The target is the glycolipid transfer protein domain-containing protein from Aegilops tauschii subsp. strangulata.

Target sequence: MLEDIGKLPSVDSTITKARAVTVFLYAHTRVLSLMREFLGKDLVRSGITRFATAYLNLESMLDNKKQLQKLFRSDQLDEMGYLKKAKGSEANKTVRSEFFWRGVDIAVKFFEPL

Starting antibody Fv: VH: QVQLQQSRAELARPGASVKMSCKASGYDFTLYEIQWVKQRPGQALEWIGYIFARKGITKNNQKFKDKATLTADKSSSTAYMQLSSLTSDDSAVYYCARLDILSAYWGQGTTLTVSS VL: DIVLTQSPAILSVTPGDSVSLSCRASQSVSDQLHWYQQRSHESPRLLITYASILASGIPSRFSGNGSGTDFTLNINSVETEDFGMYFCQQSGSWPLTFGGGTKLEIK

Computed backbone of the complex, before any changes:
């Protein structure tokens, strides 16, 4: 079915990973406060549906890529201990992955003409 | 403050149509979907569909495909739902909502009564 | 459509009791299961999102756990304001669906 072509693993995986990073940042008050300090603003958050607002979340993350990477490398975040827990560890791996950011570039470009 | 203000209660005859509204304030209306939900007394909530005003994208529950039409006006930050060919089964409270990954914002509901 | 089955249908408790409410999905929804409270004549209020994440402004006596098909909402030391209806809702598959609810009432 042509549906399989429309659900390329890298695009769907990228959206899922971006959601997980966003959830991590917003679920912990201390992390959220620190994120706002590094970014100077909030991310655009996705709704519970996947595609209608997913590209806006990805675009927001891409606009703040350098600040997010600095945040996840910071001593302040590391000292909080959340990066040693499963969800924080996964978010850290995602933000540090250039494969992920390449996926973000592709997904944003895919949705931009629309 | 994020707010969703819904239009007033409606009384209608079978076979008629009604159009109800959901006015958003306190955020950029074009960045988030508006969901529509039906609740009959003593019954579970039913998802009708959503509208994403920025792109004019809608998605409807197949059950409501021929019943509900979702539209939006970006300039007034207002979502609309039109219900057609009304029957007594359409009598319910209808909610609009913005459902985020960590927050939910619900309108106060619009009660529709369909009686002959 | 994914069917969400909640149990029990009614749960009668005294303030101070701790309770658990069950939601079972007919197919896996992964972690995409959300919990709402609805008091009489009010709009739903989000309590828990993605199975276990406490929503903004919700007291810590509420917690959630589960993955796949079996999910639990926990209320530690029920307060008088907690009585009302509780619904689960899934976003893992279209259409979005809600459970039939559990009524939490005073004994």
């Amino acid at each position: 079915m042509l549906e399989d072509i429309g659900k390329l693993p890298s695009v769907d995986s990228t959206i899922t990973k971006a959601r997980a990073v966003t959830v991590f940042l917003y679920a912990h008050t201390r992390v959220l406060s620190l994120m706002r300090e590094f970014l100077g603003k909030d991310l655009v958050r996705s709704g519970i549906t996947r595609f209608a607002t997913a590209y806006l979340n990805l675009e927001s993350m891409l606009d703040n890529k350098k600040q997010l990477q600095k945040l996840f490398r910071s001593d302040q975040l590391d000292e909080m201990g959340y990066l040693k827990k499963a969800k924080g560890s996964e978010a850290n791996k995602t933000v540090r992955s250039e494969f992920f950011w390449r996926g973000v570039d592709i997904a944003v470009k895919f949705f931009e003409p629309l | 403050q994020v707010q969703l203000q819904q239009s007033r209660a409606e009384l209608a005859r079978p076979g008629a149509s009604v159009k109800m509204s959901c006015k958003a304030s306190g955020y950029d209306f074009t960045l988030y979907e508006i969901q529509w939900v039906k609740q009959r007394p003593g019954q579970a909530l039913e998802w009708i569909g959503y509208i994403f005003a920025r792109k004019g994208i809608t998605k409807n529950n197949q059950k409501f495909k021929d019943k509900a039409t979702l539209t939006a006006d970006k300039s007034s930050s207002t979502a609309y739902m039109q219900l057609s060919s009304l029957t007594s089964d359409d009598s319910a409270v209808y909610y609009c909502a913005r459902l985020d990954i960590l927050s939910a914002y619900w309108g106060q509901g619009t009660t529709l009564t369909v009686s002959s | 459509d994914i069917v969400l089955t909640q149990s029990p249908a009614i749960l009668s408790v005294t303030p101070g009791d701790s309770v658990s409410l069950s939601c079972r999905a007919s197919q896996s929804v992964s972690d995409q299961l959300h919990w709402y409270q609805q008091r009489s004549h009010e709009s739903p209020r989000l309590l828990i999102t993605y199975a276990s994440i406490l929503a903004s402004g919700i007291p810590s006596r509420f917690s959630g756990n589960g993955s796949g098909t079996d999910f639990t909402l926990n209320i530690n030391s029920v307060e008088t304001e907690d009585f009302g209806m509780y619904f689960c809702q899934q976003s893992g598959s279209w259409p979005l669906t809600f459970g039939g609810g559990t009524k939490l009432e005073i004994k």

All structures here are computed rather than measured, so read every effect on binding as a prediction.

The first mutant is LC D31V, in CDR-L1 (the antibody's light and heavy chains, LC and HC, are each numbered sequentially). The aspartate forms a salt bridge with target R19. The mutant ranks worse than the starting design, which remains the reference. No reliable pose emerges, so blaming the lost charge is only a guess.

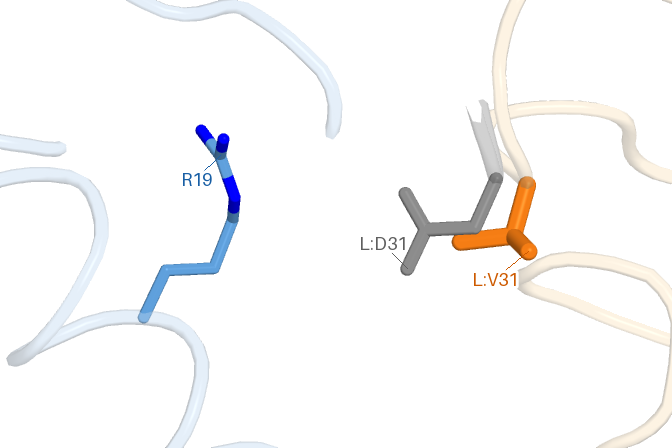
LC D31V near target R19, with the old side chain gray, the new one orange and target residues blue. In every panel, a dashed line is a polar contact in that particular model; the text counts only contacts that most of the models share.

HC Y50Q replaces a CDR-H2 tyrosine that only grazes target A52. The predicted gain is large, and this mutant becomes the reference. The glutamine rests against target F51, HC L31 gains a backbone hydrogen bond to target T53, and HC Y32 reaches target V44 and T53. HC F52 loses contact with target T53, and HC K55 loses its hydrogen bond to target L114. A slimmer side chain probably lets CDR-H1 settle closer.

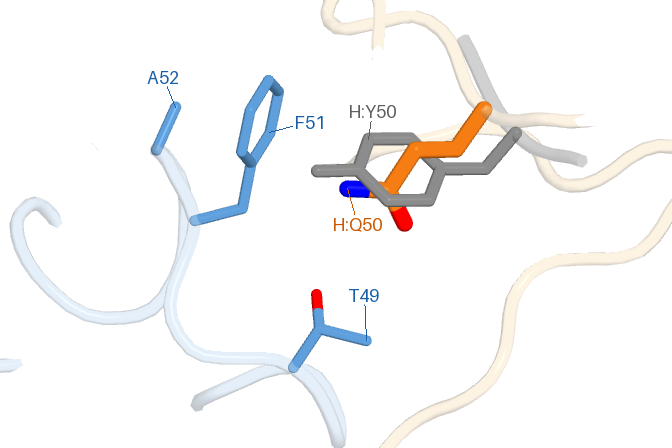
HC Y50Q with target T49, F51 and A52.

In CDR-L2, LC Y50F removes the hydroxyl from a tyrosine that contacts target R19 and hydrogen-bonds to the backbone of target I48. Predicted binding is unchanged, so the reference stays. Phenylalanine touches both residues, suggesting that the hydrogen bond adds little.

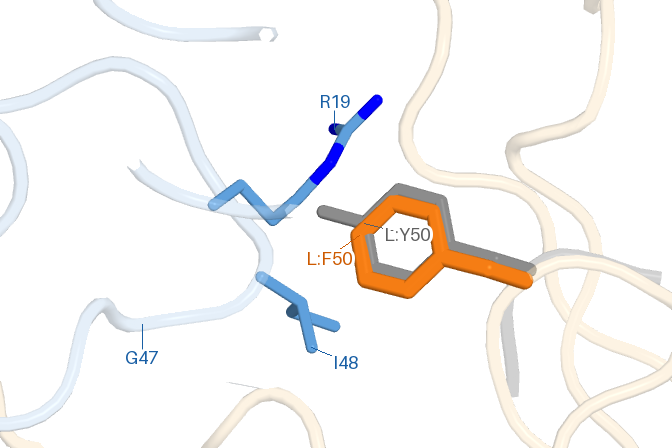
LC Y50F with target R19, G47 and I48.

HC T58Y enlarges a CDR-H2 residue in marginal contact with target F51. It ranks about the same and is not kept. The tyrosine is just as peripheral, which may explain the tolerance, although HC K59 now reaches target E3.

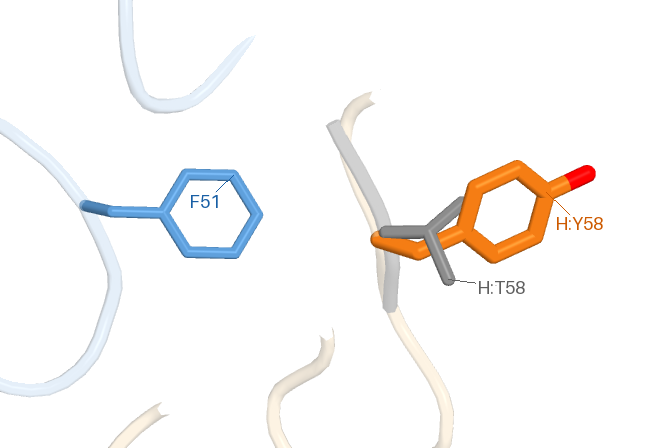
HC T58Y beside target F51.

HC Y32I changes a CDR-H1 tyrosine that lies against target V44, R45 and T53 and hydrogen-bonds to the R45 backbone. The replacement is predicted to weaken binding. Isoleucine reaches only target G47, and the bond from HC L31 to target T53 disappears along with some CDR-H3 contacts. A new salt bridge between HC D100 and target R45 apparently cannot make up for the missing ring and hydroxyl.

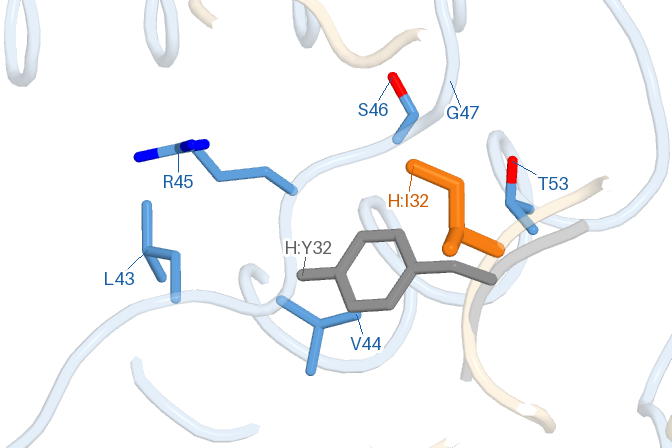
HC Y32I with target V44, R45, G47 and T53.

LC Q32G strips the side chain from a CDR-L1 glutamine that brushes target R19, I48 and R50. There is no clear predicted change. Glycine makes no lasting contact, while LC Y50 gains a hydrogen bond to target R19. The glutamine seems to contribute little in this reference.

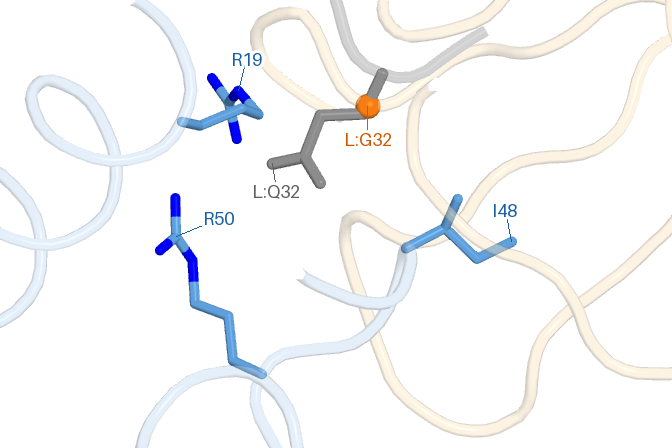
LC Q32G with target R19, I48 and R50.

HC E33D shortens a CDR-H1 glutamate that contacts target F51 and T53, hydrogen-bonding to the A52 and T53 backbone and to the T53 side chain. Predicted binding is reduced. Aspartate keeps only the F51 contact, and HC L31, Y32 and L102 each lose an interaction. With the charge preserved, insufficient reach is the likely cause.

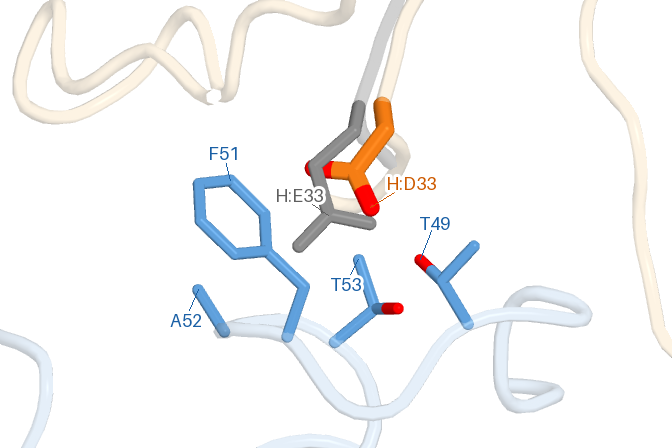
HC E33D with target T49, F51, A52 and T53.

HC E33Y puts an aromatic ring in place of that same glutamate, with its bonds to target A52 and T53. This is expected to be a far weaker binder. Its pose is too uncertain to interpret, but tyrosine presumably cannot fit the site or accept hydrogen bonds as the carboxylate does.

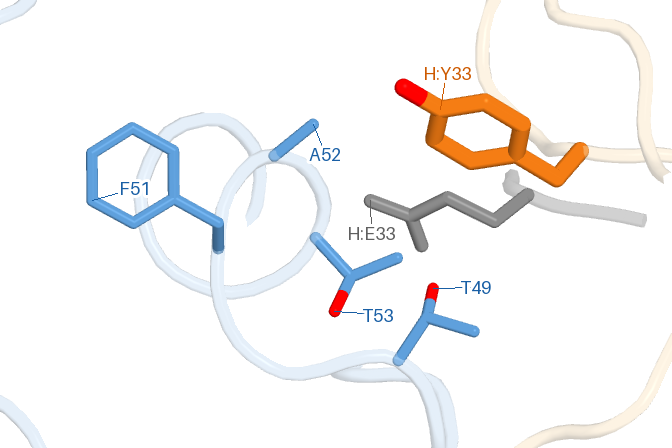
HC E33Y with target T49, F51, A52 and T53.

In CDR-H3, HC L102A trims a leucine lying against V23, Y26 and A27 on a target helix. The mutant ranks about level with the reference. Alanine retains only Y26, while HC D100 and I101 pick up target R45 and the contacts around target F51 and T53 rearrange. These gains and losses may cancel.

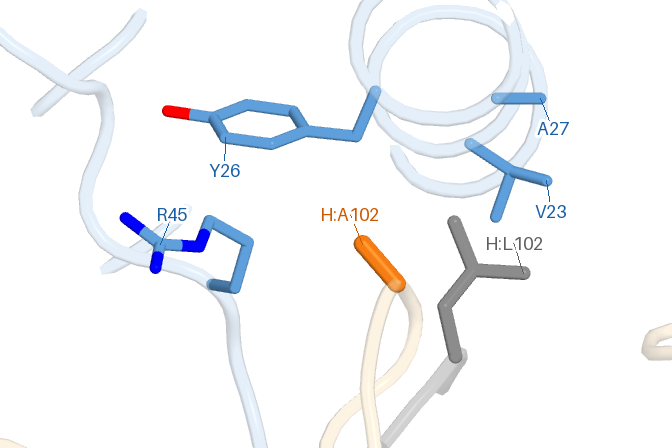
HC L102A with target V23, Y26, A27 and R45.

LC H34Q replaces a CDR-L1 histidine touching target I48. Predicted binding is essentially unchanged. Glutamine preserves that contact, which may be all the position needs. LC D31 and Y50 lose their interactions with target R19, while HC K55 bonds to the target L114 backbone and HC K59 meets target E3.

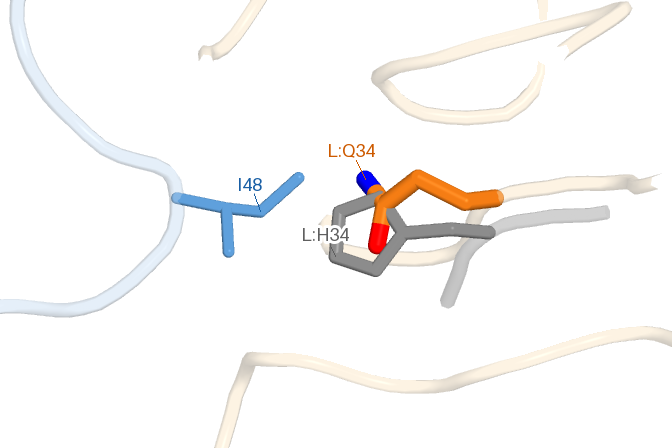
LC H34Q beside target I48.

HC K59E reverses the charge of a CDR-H2 lysine resting on target F51. The result is a large predicted loss. Glutamate finds no stable contact, HC Q50 leaves target F51, and HC L31 and Y32 lose interactions with target T53. Repulsion from nearby target E3 plausibly compounds the lost packing.

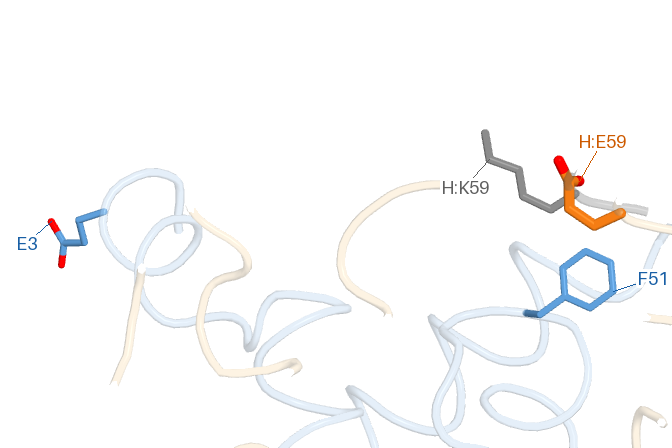
HC K59E with target E3 and F51.

HC K59T swaps the same F51-contacting lysine for a short, neutral residue. It ranks worse. Threonine hardly reaches target F51, and HC Q50 and F52 also lose that ring, despite new bonds from HC K55 and D100 to target L114 and R45, respectively. Together, the two replacements suggest that length matters here and that negative charge costs extra.

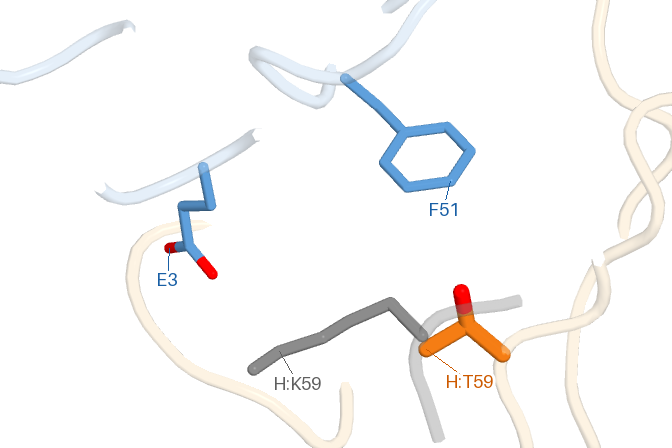
HC K59T with target E3 and F51.

HC D100T alters a CDR-H3 aspartate that skims the target loop from R45 to I48. Predicted binding holds steady. Threonine sits against target S46 and G47, but the closer contact brings no evident benefit.

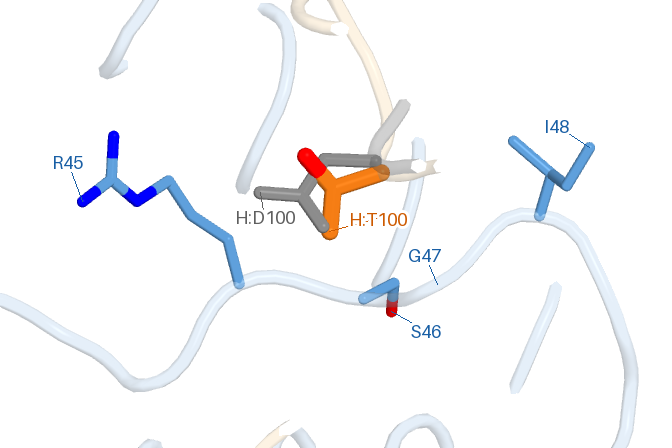
HC D100T along target R45 to I48.

LC Y50L puts an aliphatic side chain in place of the tyrosine that contacts target R19 and bonds to the target I48 backbone. Predicted binding is improved, and this mutant, which also carries HC Y50Q, becomes the reference. Leucine has no persistent target contact, but HC I101 gains target G47 and I48, and LC Q32 hydrogen-bonds to target R19. The LC D31 salt bridge goes, as do the contacts of HC I101 with target T22 and LC H34 with target I48. Since phenylalanine made no difference, removing the ring may be what lets CDR-H3 fit the target loop more closely.

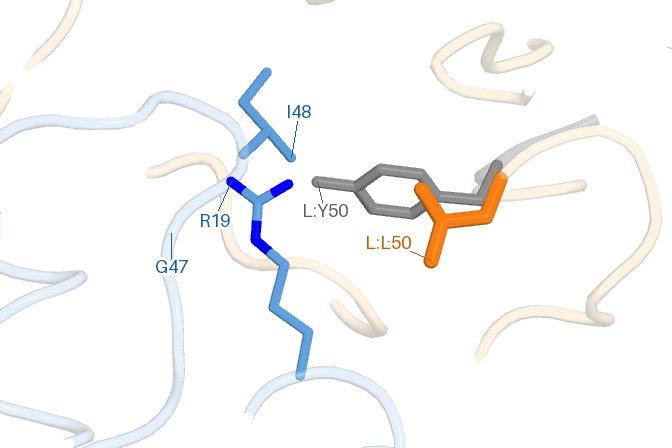
LC Y50L with target R19, G47 and I48.

LC H34N shrinks the CDR-L1 histidine, which now only grazes target I48. It ranks about the same as the new reference. Asparagine touches that residue just as lightly, consistent with a minor role.

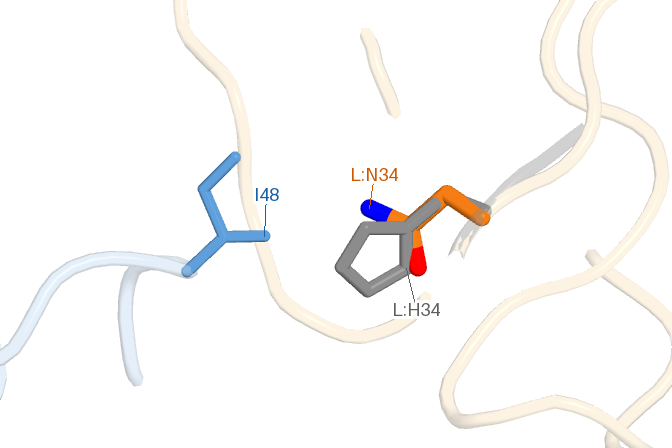
LC H34N beside target I48.

HC K55R changes a CDR-H2 lysine that contacts the target's terminal L114 and hydrogen-bonds to its backbone. Neither a gain nor a loss is predicted. Arginine keeps the contact without the hydrogen bond, so that bond looks dispensable.

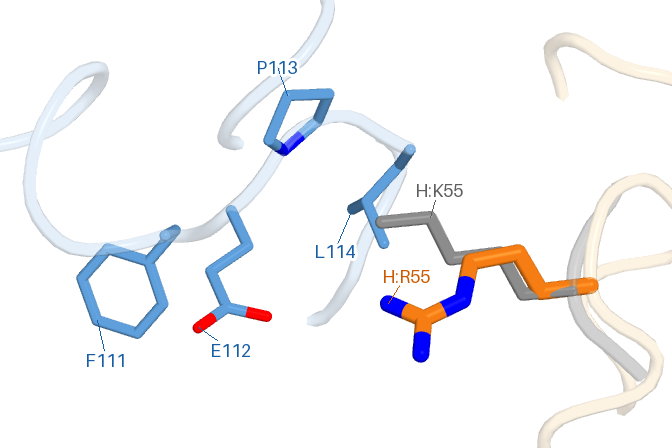
HC K55R with target F111 to L114.

HC I57F makes an aromatic residue of a CDR-H2 isoleucine lying against target F51. Predicted binding stays about the same. Phenylalanine additionally reaches target L2 and L114, and the contacts do not explain why this earns nothing.

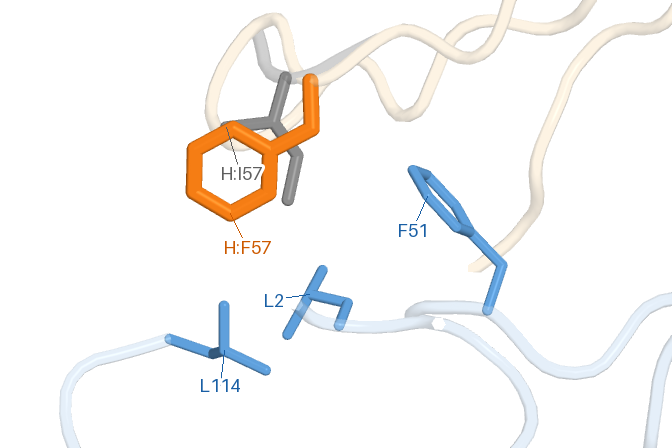
HC I57F with target L2, F51 and L114.

HC D100N neutralizes the aspartate loosely bordering target R45 to I48. The mutant is expected to bind about as well as the reference and is not kept. Asparagine touches target S46 and hydrogen-bonds to the R45 and S46 backbone, perhaps merely replacing bonds those groups would make with water.

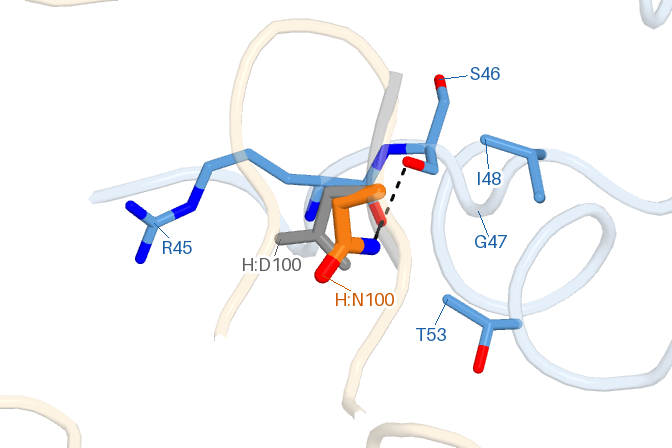
HC D100N with target R45 to I48 and T53.

The best design overall is HC Y50Q/LC Y50L, which ranks far better than the start and has a confidently predicted interface.

Its sequence: VH: QVQLQQSRAELARPGASVKMSCKASGYDFTLYEIQWVKQRPGQALEWIGQIFARKGITKNNQKFKDKATLTADKSSSTAYMQLSSLTSDDSAVYYCARLDILSAYWGQGTTLTVSS VL: DIVLTQSPAILSVTPGDSVSLSCRASQSVSDQLHWYQQRSHESPRLLITLASILASGIPSRFSGNGSGTDFTLNINSVETEDFGMYFCQQSGSWPLTFGGGTKLEIK

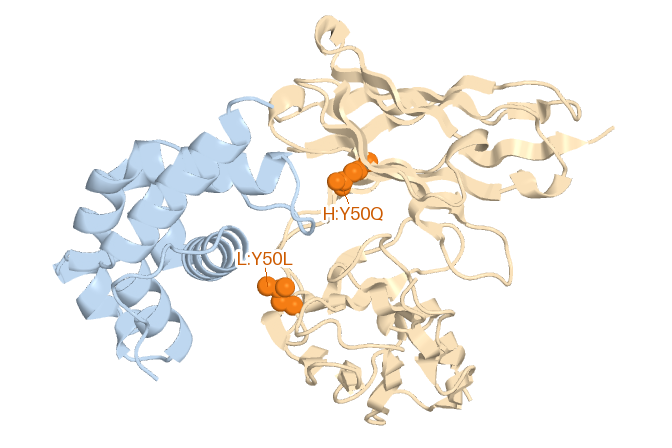
The final complex, with the target pale blue, the binder pale orange and the HC Y50Q/LC Y50L side chains as orange spheres.

The predictions favor a binder that closely follows target V44 to T53, a loop running into a helix. They want tyrosine at HC 32 across target V44, R45 and T53, a full-length glutamate at HC 33 to bond with target A52 and T53, and a long lysine at HC 59 against target F51. In the final model, HC F52 and I57 also surround target F51, while HC L99 and I101 make backbone bonds with target I48 and S46, respectively. At position 50 of each chain, a smaller residue is favored over tyrosine: glutamine in HC, where it bonds to target T49, and leucine in LC, where it seems to make room.

The replacements to avoid are those that shorten or enlarge HC E33, remove the HC Y32 ring, or put a short or, especially, an acidic residue at HC 59. HC 55, 57, 58, 100 and 102 and LC 32 and 34 tolerate the replacements tried, but extra contacts there bring no predicted gain.